# Fitting an antibody to a phage head-tail adapter protein

The surface this antibody covers is a patchwork of strands, loops and a little helix, where charged side chains lie among prolines, alanines and threonines. It belongs to a phage head-tail adapter protein from an unclassified Sphingobium.

Target sequence: MSFEPDELDAIHAEFAEPITYTGAGLTAEPITAIPSETDAGAFLGPGKTAKRMTFEIRIVDLPGRPRKGDRIVHETGNWTVIEPDRHRSIDAWILTVEESAP

Starting heavy and light variable domains: VH: QVQLVQSGAEVKKPGASVKVSCKASGYTSPSRDINWVRQAPGQGLEWMGWIILINSATNYAQKVQGRVTMTADTSTSTAYMDLRSLRSDDTAVYYCARREFYREGGGYYQKEVWGQGTTVTVSS VL: DIVMTQTPLSLSVTPGQPASISCKSSQSSKDPLIQKARYWYLQKPGQPPQLLIYEISNRVSGVPDRFSGSGSGTDFTLKISRVEAEDVGIYYCMQIPQPPYTFGQGTKVEIK

Folding the sequences together gives this model.
Amino acid sequence: MSFEPDELDAIHAEFAEPITYTGAGLTAEPITAIPSETDAGAFLGPGKTAKRMTFEIRIVDLPGRPRKGDRIVHETGNWTVIEPDRHRSIDAWILTVEESAP
Amino acid sequence: QVQLVQSGAEVKKPGASVKVSCKASGYTSPSRDINWVRQAPGQGLEWMGWIILINSATNYAQKVQGRVTMTADTSTSTAYMDLRSLRSDDTAVYYCARREFYREGGGYYQKEVWGQGTTVTVSS
Amino acid sequence: DIVMTQTPLSLSVTPGQPASISCKSSQSSKDPLIQKARYWYLQKPGQPPQLLIYEISNRVSGVPDRFSGSGSGTDFTLKISRVEAEDVGIYYCMQIPQPPYTFGQGTKVEIK
Repeated sequence: MSFEPDELDAIHAEFAEPITYTGAGLTAEPITAIPSETDAGAFLGPGKTAKRMTFEIRIVDLPGRPRKGDRIVHETGNWTVIEPDRHRSIDAWILTVEESAP
Repeated sequence: QVQLVQSGAEVKKPGASVKVSCKASGYTSPSRDINWVRQAPGQGLEWMGWIILINSATNYAQKVQGRVTMTADTSTSTAYMDLRSLRSDDTAVYYCARREFYREGGGYYQKEVWGQGTTVTVSS
Repeated sequence: DIVMTQTPLSLSVTPGQPASISCKSSQSSKDPLIQKARYWYLQKPGQPPQLLIYEISNRVSGVPDRFSGSGSGTDFTLKISRVEAEDVGIYYCMQIPQPPYTFGQGTKVEIK
């Protein structure tokens, strides 16, 4: 299923939150991303639950391709990109992240 | 080329409000921020905050928190800065500015575009 | 707030001679990708500020190569190898991304 461009812009405007992005040609630049947190379905040991955090960023908002090691600051914390995936149907990058070391 | 054109000078009394506009022309991304910076006469630069046009997300400097509202109209690519409860020490030139990021020949580059400035004078 | 401290606050330079401006930040980032978010501006008389150097050492397109930036940690330097009359104005360093974004107090450069 494909979305029309103005539908994608409306969804982004509705759900996206400010982040600070470093990578792909940006240095500490405020942009917008849709955060999502889902269970990874893997048991990580006593007292831990696997969680997958992703940020959806429109392709037009990055000058270049995101890479492992890129940094995201969001109100939930500091994040490091571990897997960038391009999703053509929504014209966006879906970035899987992990918490950054302090 | 991106240009930022600001509204004209304002003279205000203490306690009034002022609303400064900043219209972007040329190619712009609605997800980029517009920064507002002011400069009192004979003084340095003071960052006031940014707004991201697509969803009007903002970040305000603490010094003006509670008195400033930044808004945007994406259909006209225009950002607005509304400063309320004006005091004489709000007399300044108010600038909008936007960082531009681009690629050329495999490299990444930056530049920054500033509006011409809007003089706001607050006097009794 | 991160305080950016410039020295000197004023320079009077004979044309063709070098100039050097120091900027010190009150804090440094432990993240090397963020640590580079340091900038230099020139404000010529009667004009808005203009960005000269981004990310410590990169010149904006069109900025003459007599301008160079360097530094690491909390210490950053702008150098002008040969000052020309058109270089007169007030120079500011700036930091991001820690809000509020902050500028140094400025360094006025004049020709004597």

Nothing here is measured: every structure and outcome comes from a predictive model. Numbering runs sequentially along each chain. Antibody residues are always marked heavy or light, and unmarked residues belong to the target.

At the start, the first heavy-chain binding loop, CDR-H1, hydrogen-bonds to Arg58 and Asp61, while CDR-H2 covers Pro18, Pro30 and the helix at His12. CDR-H3 forms a salt bridge with Glu29, and the light chain meets Thr27, Ala28 and Arg71. Each variant is built on the running best and compared with it.

## 1. Light P97Q

Light Pro97 in CDR-L3 rests against Ala28. What happens when this rigid ring becomes a flexible glutamine?

The variant is predicted to bind more tightly and becomes the running best. The glutamine makes no lasting target contact, but heavy Ile52 now reaches Pro18, heavy Ile54 reaches Thr32, and heavy Gln110 hydrogen-bonds to Thr27. The benefit seems indirect, perhaps because the loops settle differently without the proline.

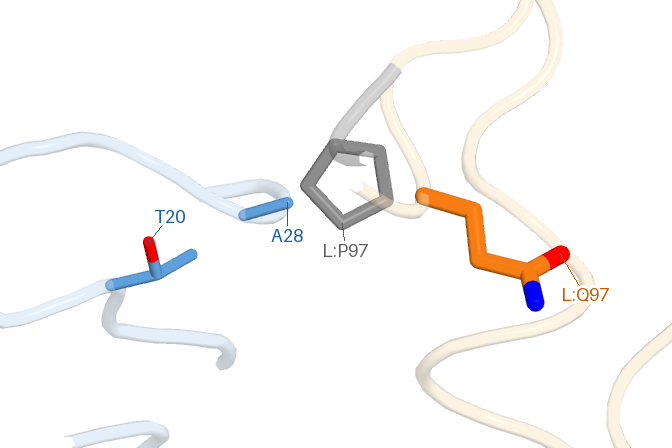
Light P97Q near Thr20 and Ala28, with the old side chain gray, the new one orange and target residues blue. Only one of the repeated predictions is pictured each time, with dashes for its possible hydrogen bonds; a bond that most other predictions lack is treated as absent in the text.

## 2. Heavy Q110Y

Heavy Gln110 in CDR-H3 supplies that new hydrogen bond to Thr27. Can a tyrosine do the same job?

By the model, this variant is far less likely to bind. It has no reliable placement on the target, so its contacts cannot be read. The ring may be too bulky for a place that suits a slender amide.

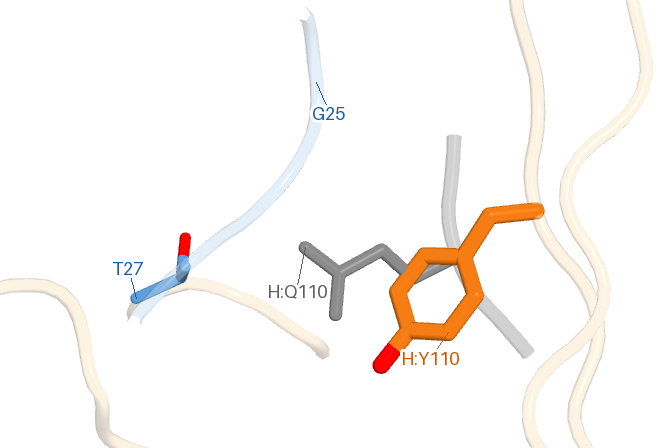
Heavy Q110Y beside Gly25 and Thr27.

## 3. Light L33F and light E55M

Light Leu33 in CDR-L1 grazes Thr22 and the stretch from Gly69 to Arg71, while light Glu55 in CDR-L2 hydrogen-bonds to Thr27. How do phenylalanine and methionine fare here?

Together they score far below the running best. The phenylalanine lies against Thr22, and the methionine touches Thr27 without a hydrogen bond. Heavy Trp50 and heavy Ile52 also lose Pro18. Depriving Thr27 of a polar partner is a plausible cost, though neither change is tested alone.

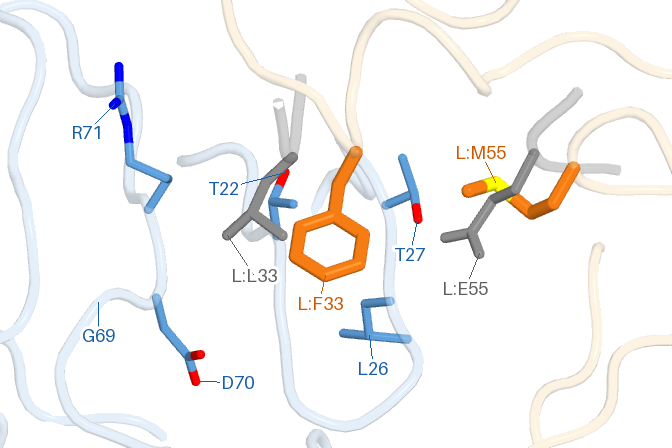
Light L33F and light E55M with Thr22, Thr27 and Arg71.

## 4. Heavy D33Q

Heavy Asp33 in CDR-H1 touches Pro30 and holds its negative charge close to that of Glu29. What does a neutral glutamine do?

The change is expected to hurt. Glutamine keeps the Pro30 contact, but packing elsewhere against Thr32, Arg71 and Ala28 is lost. Its extra length may shift the interface enough to outweigh any relief from repulsion.

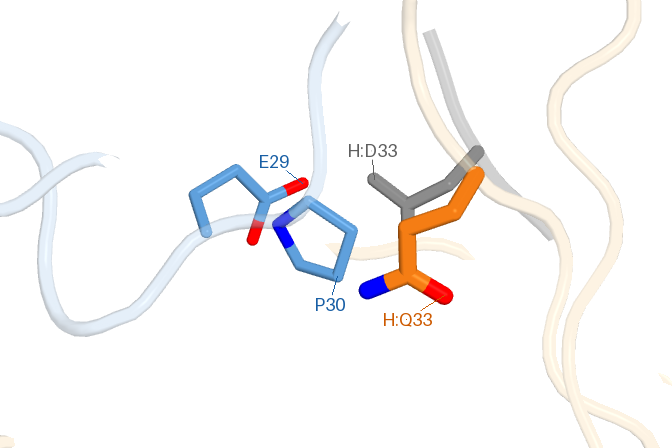
Heavy D33Q next to Glu29 and Pro30.

## 5. Heavy W50N

Heavy Trp50 in CDR-H2 lies against Pro18 and Pro30. Will a small, polar asparagine serve?

Predicted binding is much weaker, and the model settles on no dependable arrangement of the complex. Proline rings stack well on aromatic faces, so the tryptophan probably offers a platform that asparagine cannot.

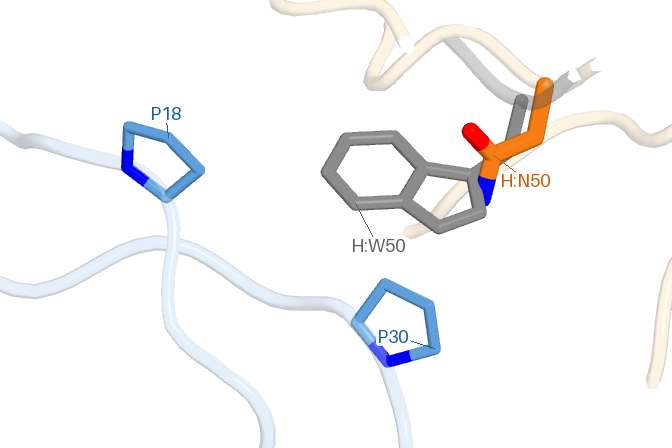
Heavy W50N with Pro18 and Pro30.

## 6. Heavy R32S and light Y39G

Heavy Arg32 in CDR-H1 lies along Asp61 and hydrogen-bonds to its backbone, while light Tyr39 in CDR-L1 only brushes Thr27. What follows when they shrink to serine and glycine?

The variant is predicted to bind more weakly. Neither new residue keeps a steady contact, and Thr27 loses its bond to heavy Gln110 and its packing with light Ile96. Either change could be responsible.

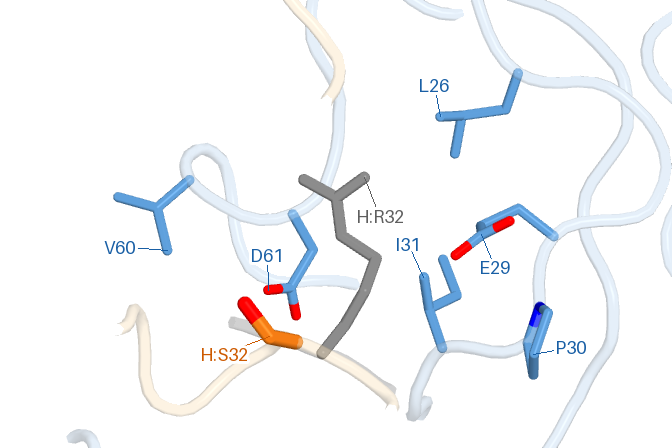
Heavy R32S near Glu29, Val60 and Asp61.

## 7. Heavy R32E

Suppose heavy Arg32, with its hold on Asp61, is the only residue changed. How does the target receive a glutamate?

This is expected to hurt badly, and no trustworthy pose emerges. Glutamate cannot donate arginine's hydrogen bond, and it would bring negative charge toward the acidic Asp61, a likely source of repulsion.

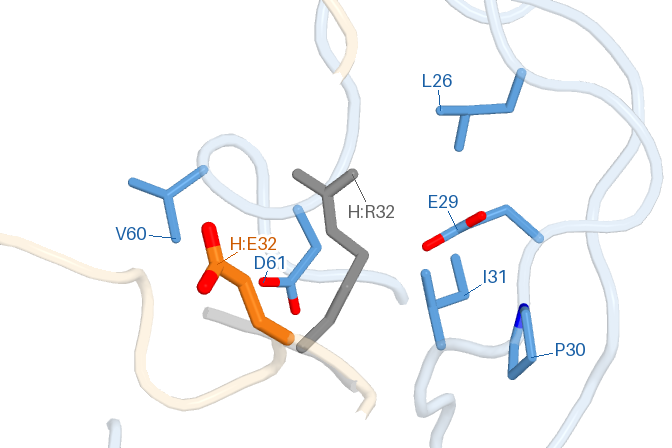
Heavy R32E with Glu29, Val60 and Asp61.

## 8. Heavy R99K and light I96L

Heavy Arg99 in CDR-H3 pairs with Glu29 and hydrogen-bonds to the backbone of Thr27 and Ala28, both of which light Ile96 in CDR-L3 touches. Can their close relatives, lysine and leucine, stand in?

The pair scores below the running best. Lysine hardly reaches Glu29, leucine only skims Ala28, and heavy Gln110 loses its bond to Thr27. Arginine's broad tip can engage several acceptors at once, which may matter beyond its charge, although the leucine could share the blame.

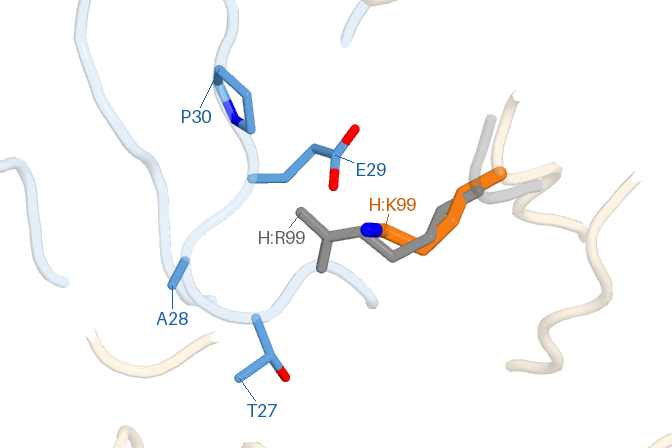
Heavy R99K beside Thr27, Ala28 and Glu29.

## 9. Heavy I54P and light I96P

Heavy Ile54 in CDR-H2 sits against His12, Ala13 and Thr32, and light Ile96 against Thr27 and Ala28. What if both become proline?

Binding becomes far less likely, by the model. Heavy Pro54 keeps His12 and Ala13 but loses Thr32, light Pro96 scarcely meets Ala28, and heavy Trp50 and heavy Ile52 come away from Pro18. Proline restricts the backbone and may distort either loop.

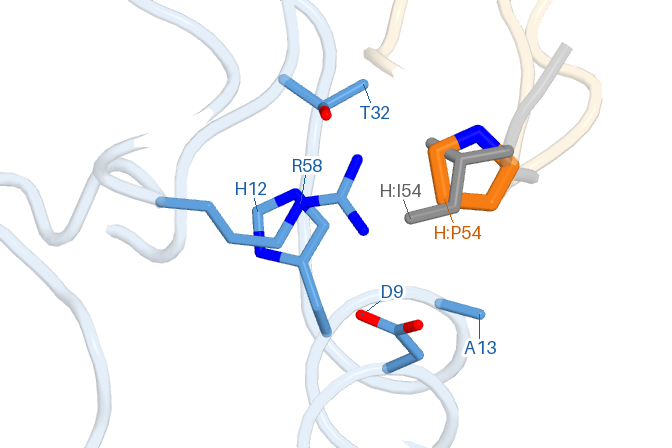
Heavy I54P near His12, Ala13 and Thr32.

## 10. Heavy F101S

Heavy Phe101 in CDR-H3 presses on Leu26 and Glu29. What is the effect of trading its ring for a serine?

The variant scores about level with the running best and is not carried forward. Serine makes only glancing contacts, while heavy Gln110 gains a hydrogen bond to the backbone of Gly25. That bond may offset the lost packing, or the ring may simply contribute little.

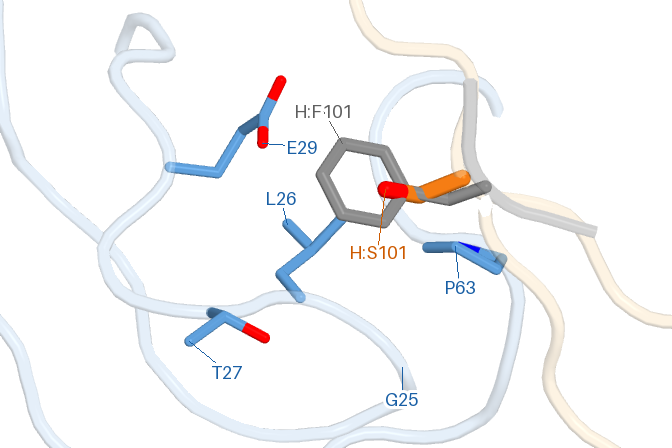
Heavy F101S among Gly25, Leu26, Glu29 and Pro63.

## 11. Heavy I52L

Heavy Ile52 in CDR-H2 nestles among Pro18, Pro30, Ile31 and Thr32. Does it matter if its branch moves one carbon outward, giving leucine?

The model predicts weaker binding. Leucine keeps the other contacts but misses Thr32, and heavy Trp50 loses Pro18. Since the two side chains are similarly hydrophobic, shape is the likely cause.

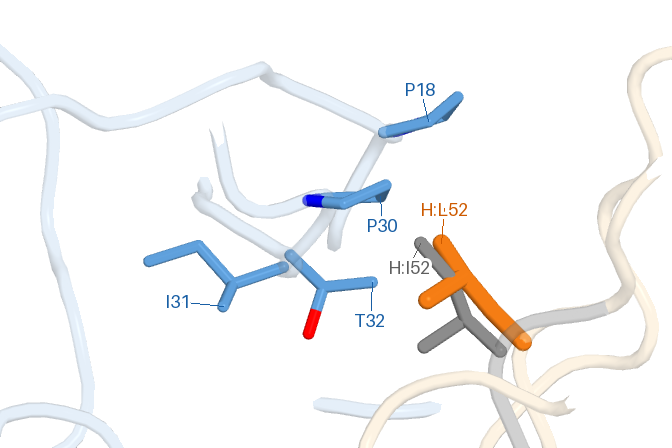
Heavy I52L with Pro18, Pro30, Ile31 and Thr32.

## 12. Heavy R103K and heavy Y108M

In CDR-H3, heavy Arg103 touches Pro63, and heavy Tyr108 covers Ala24, Gly25, Pro63 and Gly64. How do lysine and methionine compare?

These changes are expected to hurt. Both new residues touch the same partners as before, so the contacts do not explain the result. A flat ring might suit the glycine-rich surface better, but that change is not isolated.

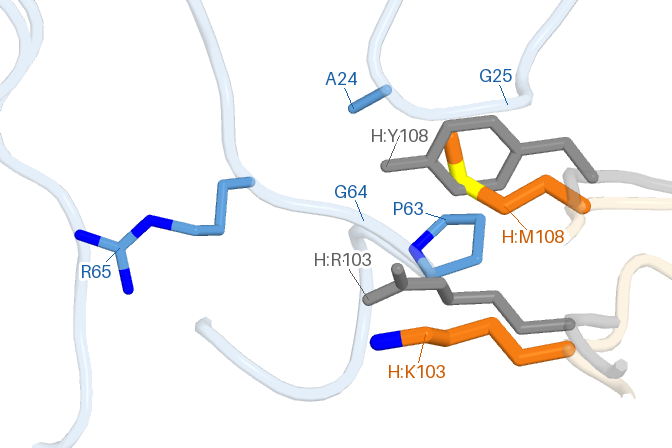
Heavy Y108M and heavy R103K near Ala24, Gly25, Pro63 and Gly64.

## 13. Heavy D33S and heavy I54F

Heavy Asp33 still sits on Pro30 near the like-charged Glu29, and heavy Ile54 on His12, Ala13 and Thr32. What comes of making the first a serine and the second a phenylalanine?

Tighter binding is predicted, and both changes join light P97Q in the running best. Serine keeps Pro30 and hydrogen-bonds to Glu29, while phenylalanine spreads over Asp9, His12, Ala13 and Arg58. Unlike the earlier glutamine, serine appears to turn a repulsion into a bond, and the ring covers more of the helix. Their shares of the gain cannot be separated.

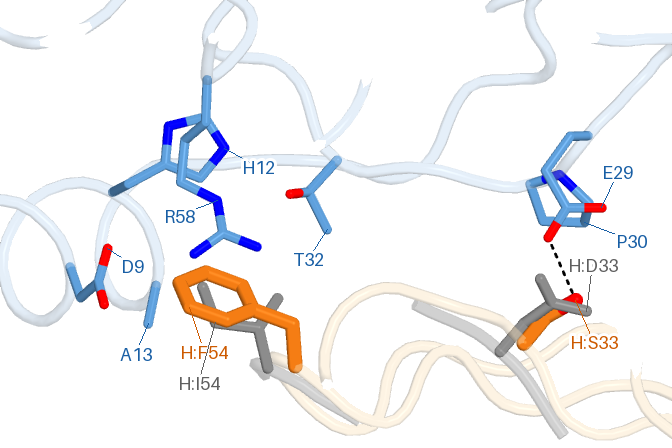
Heavy I54F and heavy D33S with Asp9, His12, Glu29 and Arg58.

## 14. Light Y101K

Light Tyr101 in CDR-L3 makes only faint contact with Thr20, Ala28 and Pro30. What does a lysine bring?

The variant falls far below the new running best. Lysine finds no steady partner, and heavy Arg99 loses its salt bridge to Glu29 and its bond to the Thr27 backbone. An unpaired positive charge near the interface may be the trouble.

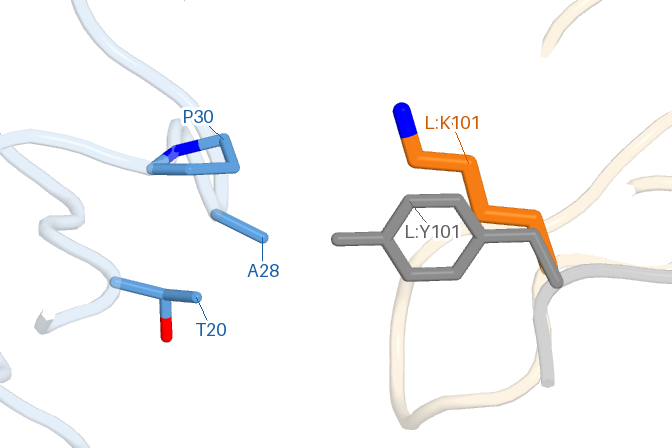
Light Y101K near Thr20, Ala28 and Pro30.

## 15. Light I96N

Light Ile96 now leans on Thr27 alone. How does a polar asparagine behave in its place?

Predicted binding is essentially unchanged, and the running best stays. Asparagine just brushes Thr27 and Ala28, suggesting that close packing here is dispensable. Heavy Arg99 loses the same bonds as in the previous variant, so their loss alone is unlikely to explain that large drop.

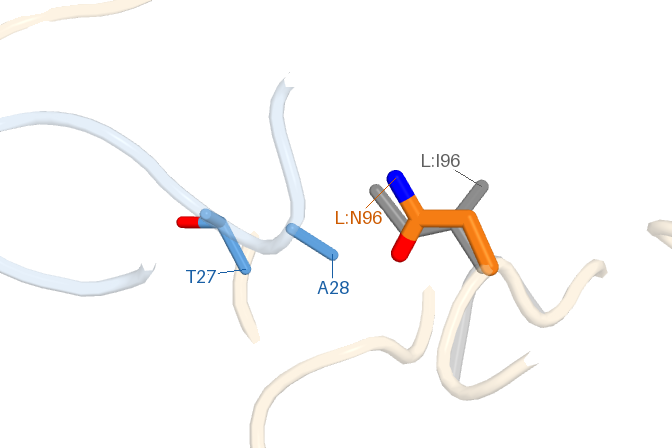
Light I96N beside Thr27 and Ala28.

## 16. Light Y101S

Return to light Tyr101, at the fringe of Thr20, Ala28 and Pro30. What if it becomes a serine?

By the model, binding is about as likely as before, and the change is not kept. Serine has no stable target contact, and the rest of the interface holds. The ring thus seems expendable, which points to lysine's charge or length as the earlier problem.

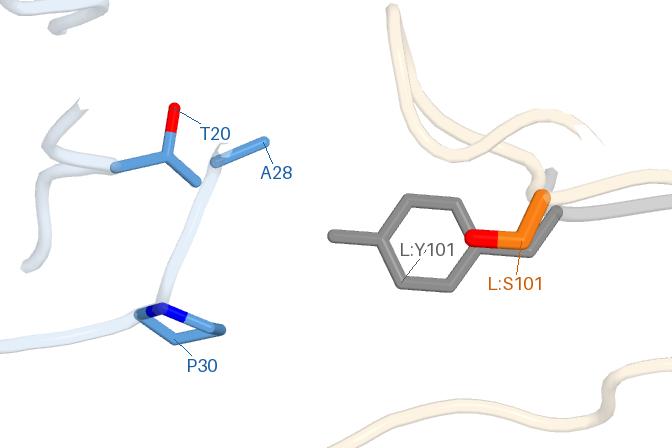
Light Y101S with Thr20, Ala28 and Pro30.

## 17. Heavy Q110Y and light E55N

Heavy Gln110 and light Glu55 both hydrogen-bond to Thr27. Does tyrosine at the first position fare differently when the second shortens to asparagine?

The variant is predicted to bind much more weakly. Asparagine keeps its bond to Thr27, but tyrosine merely grazes Gly25, and the bonds from heavy Ser33 to Glu29 and heavy Arg99 to Thr27 disappear. The tyrosine is the likelier cause, given its large effect alone.

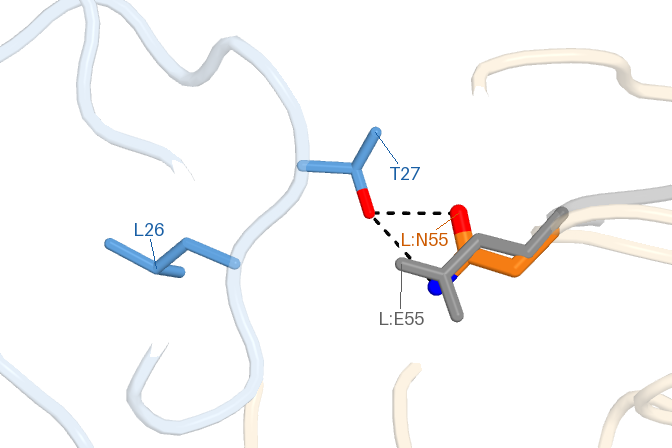
Light E55N next to Leu26 and Thr27.

## What this target wants

The best design overall carries light P97Q, heavy D33S and heavy I54F. It scores far above the start, with a confidently modelled interface.

Final sequences: VH: QVQLVQSGAEVKKPGASVKVSCKASGYTSPSRSINWVRQAPGQGLEWMGWIILFNSATNYAQKVQGRVTMTADTSTSTAYMDLRSLRSDDTAVYYCARREFYREGGGYYQKEVWGQGTTVTVSS VL: DIVMTQTPLSLSVTPGQPASISCKSSQSSKDPLIQKARYWYLQKPGQPPQLLIYEISNRVSGVPDRFSGSGSGTDFTLKISRVEAEDVGIYYCMQIQQPPYTFGQGTKVEIK

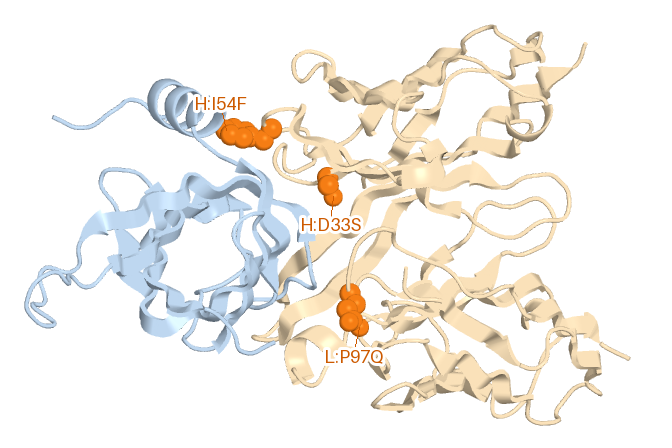
The final complex, with the target pale blue, the binder pale orange and side chains that differ from the start as orange spheres.

The predictions favor closely shaped hydrophobic cover for Pro18 and Pro30, supplied by the broad ring of heavy Trp50 and the branching of heavy Ile52. From Thr27 to Glu29 they favor polar partners, most clearly heavy Gln110 and, on evidence from paired changes, heavy Arg99 and light Glu55. Beside Asp61 they prefer a positive hydrogen-bond donor, heavy Arg32.

They also favor a small hydroxyl at heavy position 33 together with an aromatic ring at heavy position 54, and glutamine over proline at light position 97. Heavy Arg103 and heavy Tyr108 are worth keeping as a pair, whereas heavy Phe101, light Ile96 and light Tyr101 each tolerate a small polar replacement.

The model disfavors acid beside Asp61, tyrosine at heavy position 110, lysine at light position 101, and the pairing of prolines at heavy position 54 and light position 96. Even a conservative change can lower predicted binding where the fit depends on shape.